# Reviewing substitutions in a minibinder against a Trichoplax DUF4440 domain-containing protein

Target sequence: MASGSESDIGDKISKASKKFHDTLNSNNLDEIKSMYTSDATLMPHGYESVIGNEAITEFYRSLKREGATHGKVSMVEWGAIGHDLLFERGTFTVYTKEGVPIDVGKYVTIWKEIDQELKAYIDIANSNSRNSSN

Starting binder, 64 residues: SLTPEQRKKAEALIRKLLRIMLEGNDDDDDDDESNEETERRLREVFREFRENGLLSDYGDSDSQ

Computed backbone of the complex, before any changes:
């Protein structure tokens, strides 16, 4: 067609994000590795940066052991830089397995398109609360 | 594709995004105001991307 549309890029990002969150929710965490580039950086709120898709996978395993079982995101803005980098930003909520929200905030993810797949390259979170106490 | 100048600018804006997100993790008694300021600064960076011709296929959500 004449050009790619906003919905095409947003749909592509939404599909990658959905696959990621479905994988977290399914306990099939070995697949997380393939959803990040090998040199990716994860910057979780309150933790040192996690570098590399193997370390990032292990970080998510540890979070699940601590009770942070799944999350949801709402995408707010997105776009493409060239044909191989995609930006998104939005809000997130992380839940326990009982469905209790334990973290709410905003995120920025930079995706690389590699061999027609999106892989997260930079993934950074900024939690909204100083620790809503429980 | 981006020119070398455009790539350099894009990299600088990406670093600005990261700085904004890391600074917004900080201190402060009033989380609502800090969160809104972080949101405003993020929107400003995306405007800079657009104004410098660095973004294509831009979109935003009209949340319900």
């Amino acid at each position: 067609m004449a050009s790619g549309s906003e919905s095409d890029i947003g749909d592509k990002i939404s599909k990658a994000s959905k696959k990621f969150h479905d994988t977290l929710n399914s306990n099939n965490l070995d697949e997380i590795k393939s959803m990040y580039t090998s040199d990716a950086t994860l910057m979780p709120h309150g933790y040192e940066s996690v570098i590399g898709n193997e370390a990032i996978t292990e970080f998510y395993r540890s979070l699940k052991r601590e009770g942070a079982t799944h999350g949801k995101v709402s995408m707010v803005e997105w776009g493409a830089i060239g044909h191989d980098l995609l930006f998104e930003r939005g809000t997130f909520t992380v839940y326990t397995k009982e469905g209790v929200p334990i973290d709410v905030g905003k995120y920025v993810t930079i995706w690389k398109e590699i061999d027609q797949e999106l892989k997260a390259y930079i993934d950074i979170a900024n939690s909204n609360s100083r620790n809503s106490s429980n | 594709s981006l020119t070398p100048e455009q790539r350099k600018k894009a990299e600088a804006l990406i670093r600005k995004l990261l700085r904004i997100m890391l600074e917004g993790n900080d201190d402060d008694d009033d989380d609502d105001e800090s969160n809104e300021e972080t949101e405003r600064r993020l929107r400003e960076v995306f405007r800079e991307f657009r104004e410098n011709g660095l973004l294509s296929d831009y979109g935003d959500s009209d949340s319900q």

The site lies mostly on the target's β-strands. Binder helix 1 covers a hydrophobic patch around target V108, I110 and I124, while helix 2 meets target F87 and the charged E77, R89 and K106. A binder loop then passes target I81 and leads into a strand that pairs with the target's backbone from V76 to A80.

All structures and outcomes here are computed, and none is measured in a lab. Each trial modifies the parent sequence, meaning the best design so far.

## Trial 1: L22Y/F46L

The L22Y/F46L variant, set against the parent sequence, is a weaker predicted binder. In helix 1, Y22 reaches target M43, where leucine has no steady contact. In helix 2, L46 keeps target E77 and F87 but loses R89. Removing the ring may cost more than the tyrosine adds, though the effects are not separated. Neither is kept.

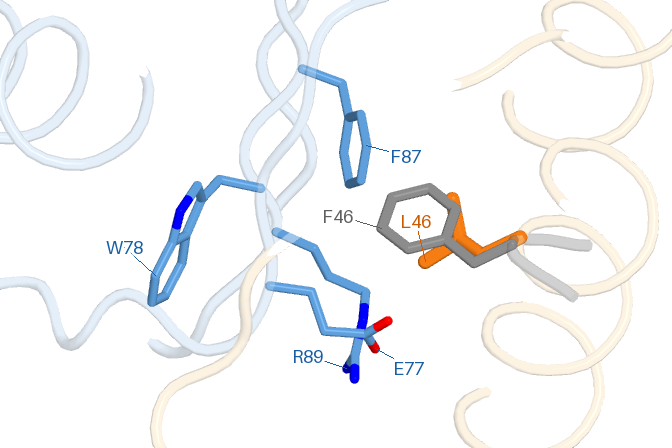
F46L near target E77, F87 and R89, with the old side chain gray, the new one orange and target residues blue. Here and below, any dashes link polar atoms that lie close in one sampled model; the text counts only contacts that most of the models share.

## Trial 2: E39R

From what the model says, E39R likely diminishes binding. Binder E39 in helix 2 forms a salt bridge with target R89, and arginine replaces that pairing with a positive charge close to target K106. Both changes plausibly count against it, and glutamate stays.

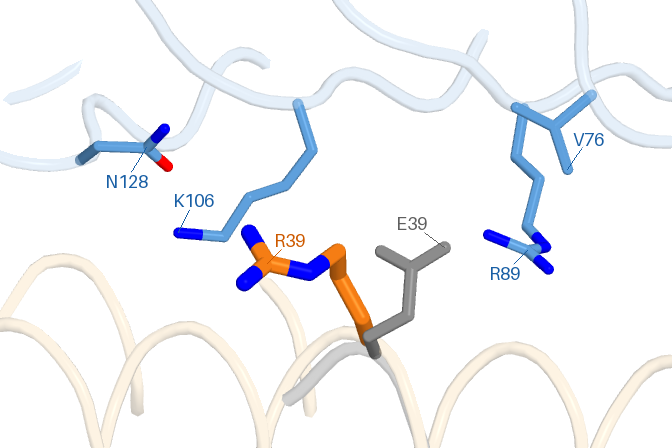
E39R beside target R89 and K106.

## Trial 3: L55F

The L55F variant is predicted to bind more strongly than the parent sequence. At this binder loop position, leucine touches target I81 and F87, and phenylalanine also covers target G79 and A80. A flat ring may suit the surface left open by glycine's lack of a side chain. Binder S56 and D57 gain hydrogen bonds to the backbone of target A80, although binder R50 loses its salt bridge with target E77. L55F is carried forward.

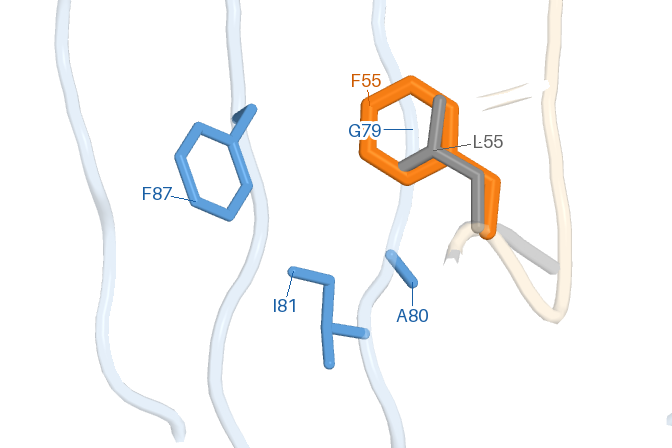
L55F with target G79, A80, I81 and F87.

## Trial 4: I14L/D57E

Modelling I14L/D57E suggests essentially unchanged binding. Position 14 in helix 1 trades target F87 for L85. On the binder strand, the longer E57 keeps its contacts with target I9 and A80, touches target W78 and hydrogen-bonds to target S7. Packing lost at binder L18 and F55 may offset these gains. The parent sequence stays.

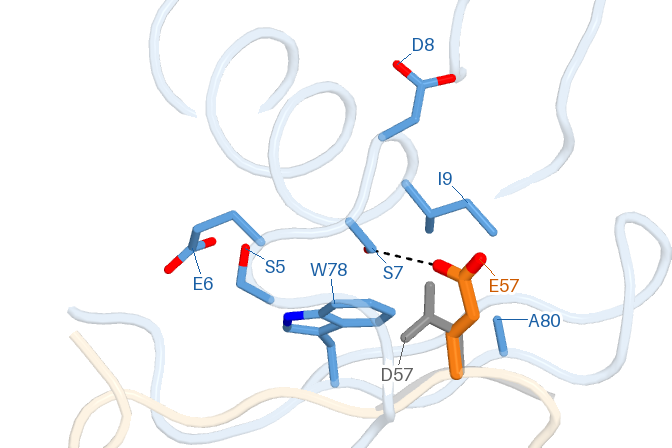
D57E among target S7, I9, W78 and A80.

## Trial 5: D28E/D60A

Judged against the parent sequence, the D28E/D60A variant's predicted hold is neither firmer nor looser. Binder loop residue D28 only grazes target R130, and E28 finds no lasting partner. On the binder strand, A60 rests against target E77 as aspartate does, suggesting that this contact needs no carboxylate. Neither substitution is adopted.

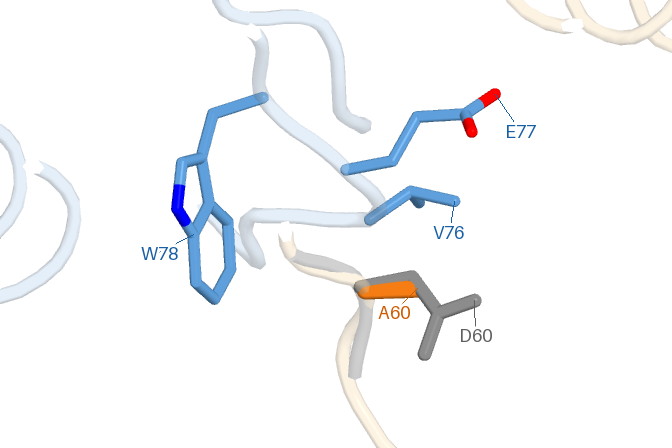
D60A alongside target V76, E77 and W78.

## Trial 6: E39Q

Set against the parent sequence, E39Q is a far weaker predicted binder. Glutamine has about the size of glutamate but lacks the charge that pairs with target R89, and the model can no longer place the binder reliably. The acid appears important and stays, although charge alone does not explain why glutamine fares worse than arginine does in an earlier parent sequence.

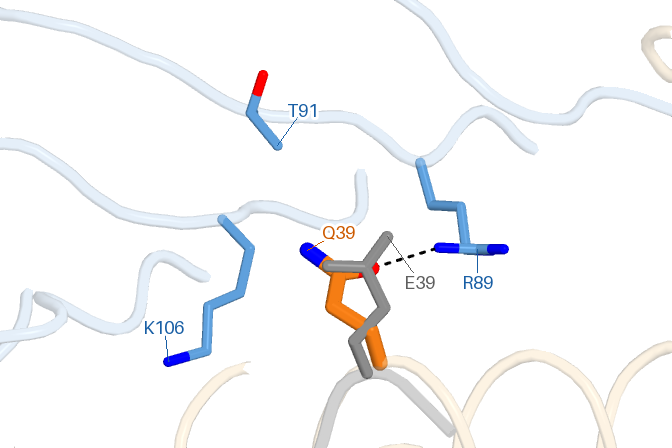
E39Q near target R89, T91 and K106.

## Trial 7: L18F

According to the model, L18F likely has no effect on binding. In helix 1, leucine touches target I124, and the ring extends to target M43 and I122. Meanwhile, binder R50 regains its salt bridge with target E77 and binder Y58 loses its contacts there. The patch seems to accept extra bulk without rewarding it, and L18 remains.

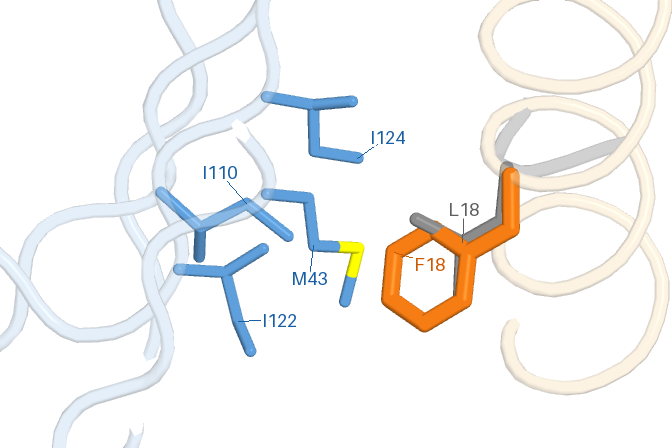
L18F with target M43, I122 and I124.

## Trial 8: F55H

The F55H variant is computed to be a much weaker binder than the parent sequence. Histidine retains target F87 but loses G79, A80 and I81, and binder S56 drops a hydrogen bond to the backbone of target A80. A smaller, more polar ring apparently suits this nonpolar surface poorly. F55 stays.

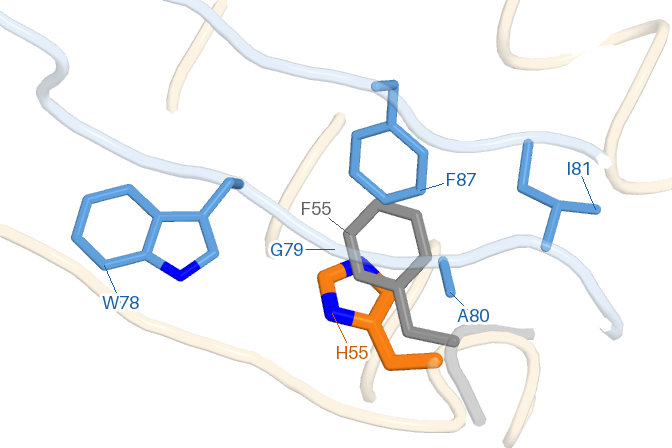
F55H beside target G79, A80, I81 and F87.

## Trial 9: F55I

Modelling F55I suggests poorer binding. Isoleucine also touches only target F87, and binder I14 and L17 lose their contacts with that residue. Hydrophobicity alone seems insufficient, perhaps because a β-branched side chain cannot spread across target G79 to I81 as the ring does. The substitution is dropped.

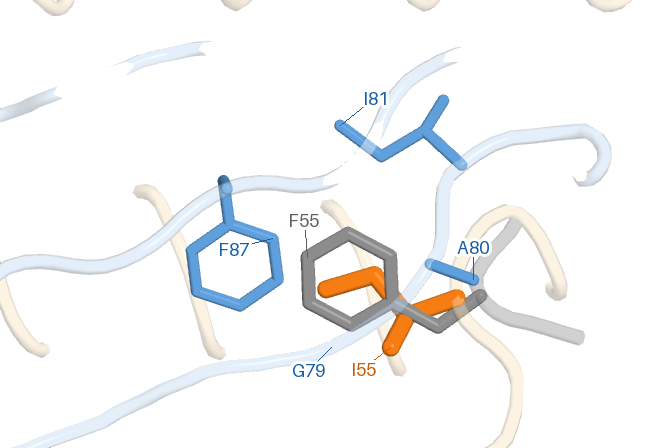
F55I near target G79, A80, I81 and F87.

## Trial 10: L42F/F46W

Compared with the parent sequence, the L42F/F46W variant's predicted hold is far looser. In the parent sequence, binder L42 leans on target R89, and binder F46 lies over target E77, W78, F87 and R89. Enlarging two residues one turn apart on helix 2 may overcrowd this face, but the variant yields no dependable arrangement and neither substitution can be singled out. Both are discarded.

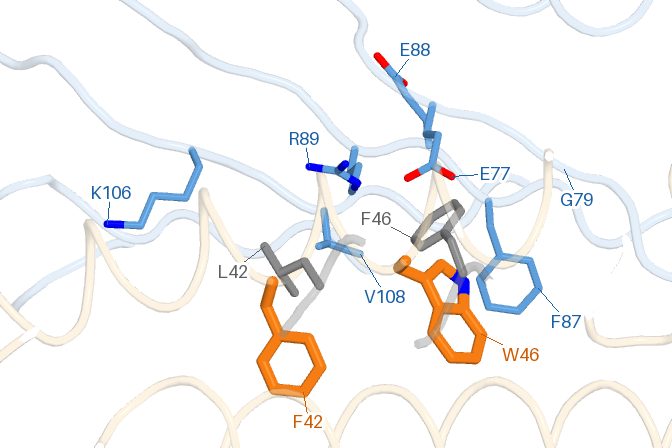
L42F/F46W laid onto the parent sequence's pose, with target E77, F87, R89 and V108.

## Trial 11: F55L/S61T

The F55L/S61T variant, set against the parent sequence, is expected to bind more weakly. L55 keeps target F87 but gives up G79, A80 and I81. Just beyond the binder strand, T61 preserves the backbone pairing with target V76 and adds hydrogen bonds to the backbone of target M75 and V76. Trial 3 points to the lost ring as the likelier cause. Neither is kept.

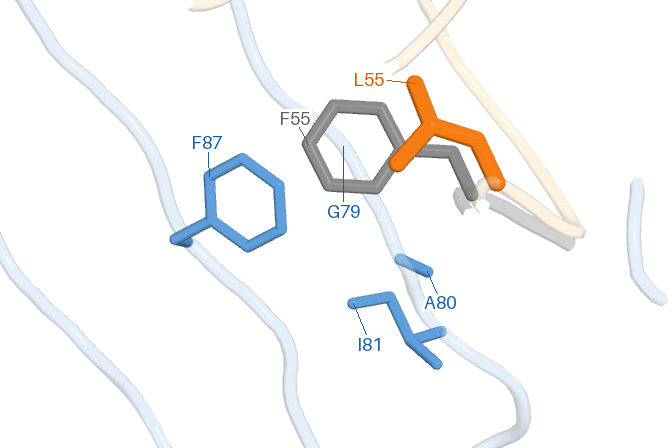
F55L with target G79, A80, I81 and F87.

## Trial 12: G24A/L54V

From what the model says, G24A/L54V likely enhances binding. In helix 1, G24 only brushes target H45 and N126, whereas A24 makes a backbone hydrogen bond to N126 as binder M21 loses its own. In the binder loop, V54 settles against target I81, which leucine hardly reaches. Binder Q6, L13 and I14 also gain packing. Alanine may steady the helix and valine may seat the loop, but neither is tested alone. Both are carried forward.

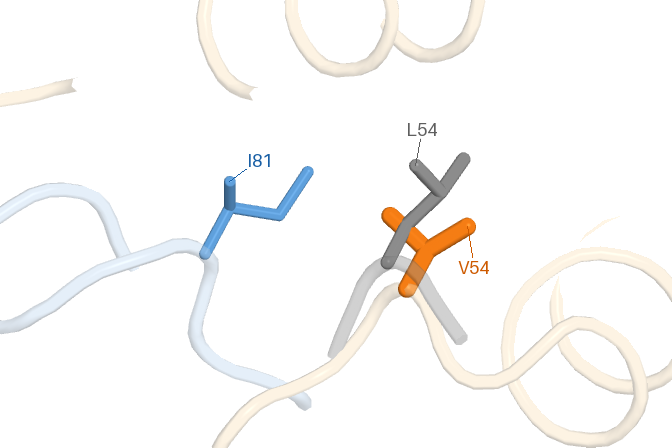
L54V next to target I81.

## Trial 13: F46D

The F46D variant is a far weaker predicted binder than the parent sequence. Binder F46 now spans target E77, W78, F87, E88 and R89, and with aspartate the model finds no convincing complex. A short acid probably leaves this surface uncovered while bringing negative charge near target E77. F46 stays.

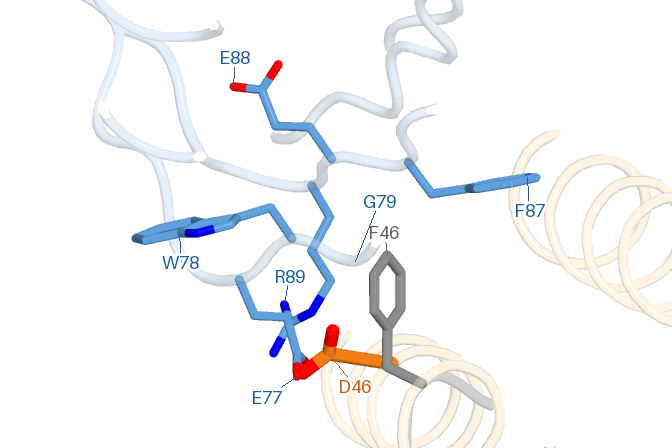
F46D laid onto the parent sequence's pose, with target E77, F87 and R89.

## Trial 14: E39F

Modelling E39F suggests much poorer binding. In this parent sequence, binder E39 lies against target K106 without the earlier salt bridge to R89, yet phenylalanine leaves the binder's placement uncertain. Taken with the arginine and glutamine results, this suggests that the acid complements the basic patch as a whole. E39 is retained.

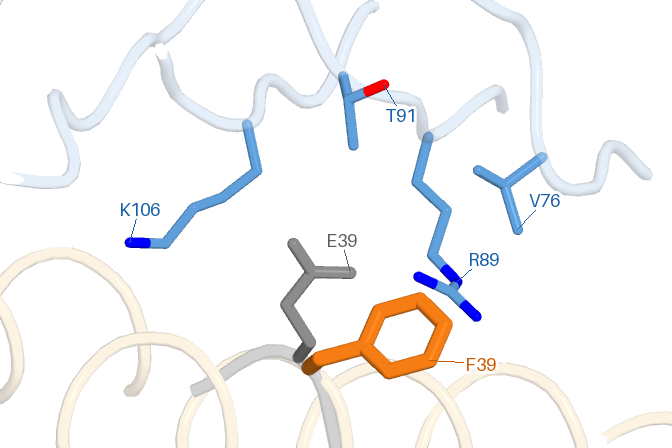
E39F laid onto the parent sequence's pose, with target R89, T91 and K106.

## Trial 15: L22F/F55L

Judged against the parent sequence, the L22F/F55L variant's modelled hold is about the same. In helix 1, F22 keeps target I124 and adds M43. Binder L55 loses target I81 but, unlike in trial 11, still touches G79 and A80. F22 may compensate for the missing ring, or neighboring binder V54 may help leucine fit. The parent sequence stays.

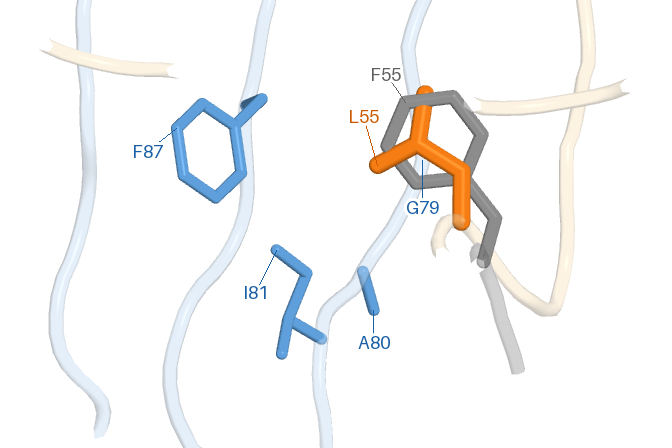
F55L beside target G79, A80, I81 and F87.

## Trial 16: A10D/F46L

The A10D/F46L variant, set against the parent sequence, is a far weaker predicted binder. Binder A10 in helix 1 sits against target I81, where a charge is probably costly, and L46 removes the ring lying over target F87 and R89. No reliable complex emerges to separate these effects, though F46L also appears in trial 1's milder loss. Neither is kept.

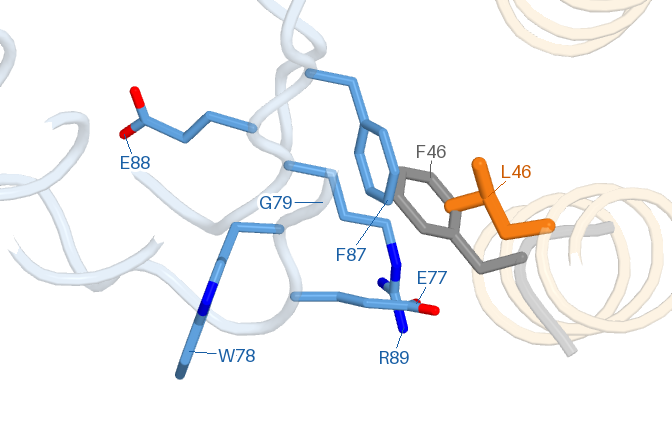
F46L among target E77, W78, F87 and R89.

## The final design: G24A/L54V/L55F

The best design comes from trial 12. It is predicted to bind far better than the starting binder, and its interface is modelled with confidence.

Final sequence: SLTPEQRKKAEALIRKLLRIMLEANDDDDDDDESNEETERRLREVFREFRENGVFSDYGDSDSQ

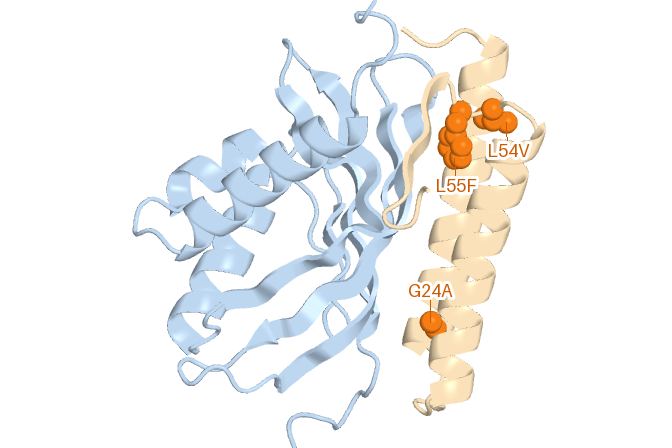
The final complex, with the target pale blue, the binder pale orange and the G24A/L54V/L55F side chains as orange spheres.

## What this target wants from a binder

The predictions favor phenylalanine at binder position 46, over target F87 and R89, and glutamate at binder position 39, near target R89 and K106. They also favor phenylalanine at binder position 55, across target G79 to I81, and binder A24 and V54 as a pair. The best model keeps a nonpolar helix 1 face (I14, L17, L18 and M21) and backbone pairing from binder S56 to S61.

The predictions argue against removing the acid at binder position 39, or placing aspartate at 46 or histidine or isoleucine at 55. Leucine at 46, added bulk at 42 and 46, and a charge at 10 also look unfavorable, though only in paired substitutions. Binder positions 14, 18, 28, 57 and 60 tolerate the substitutions tried, but extra contacts there bring no predicted gain in binding.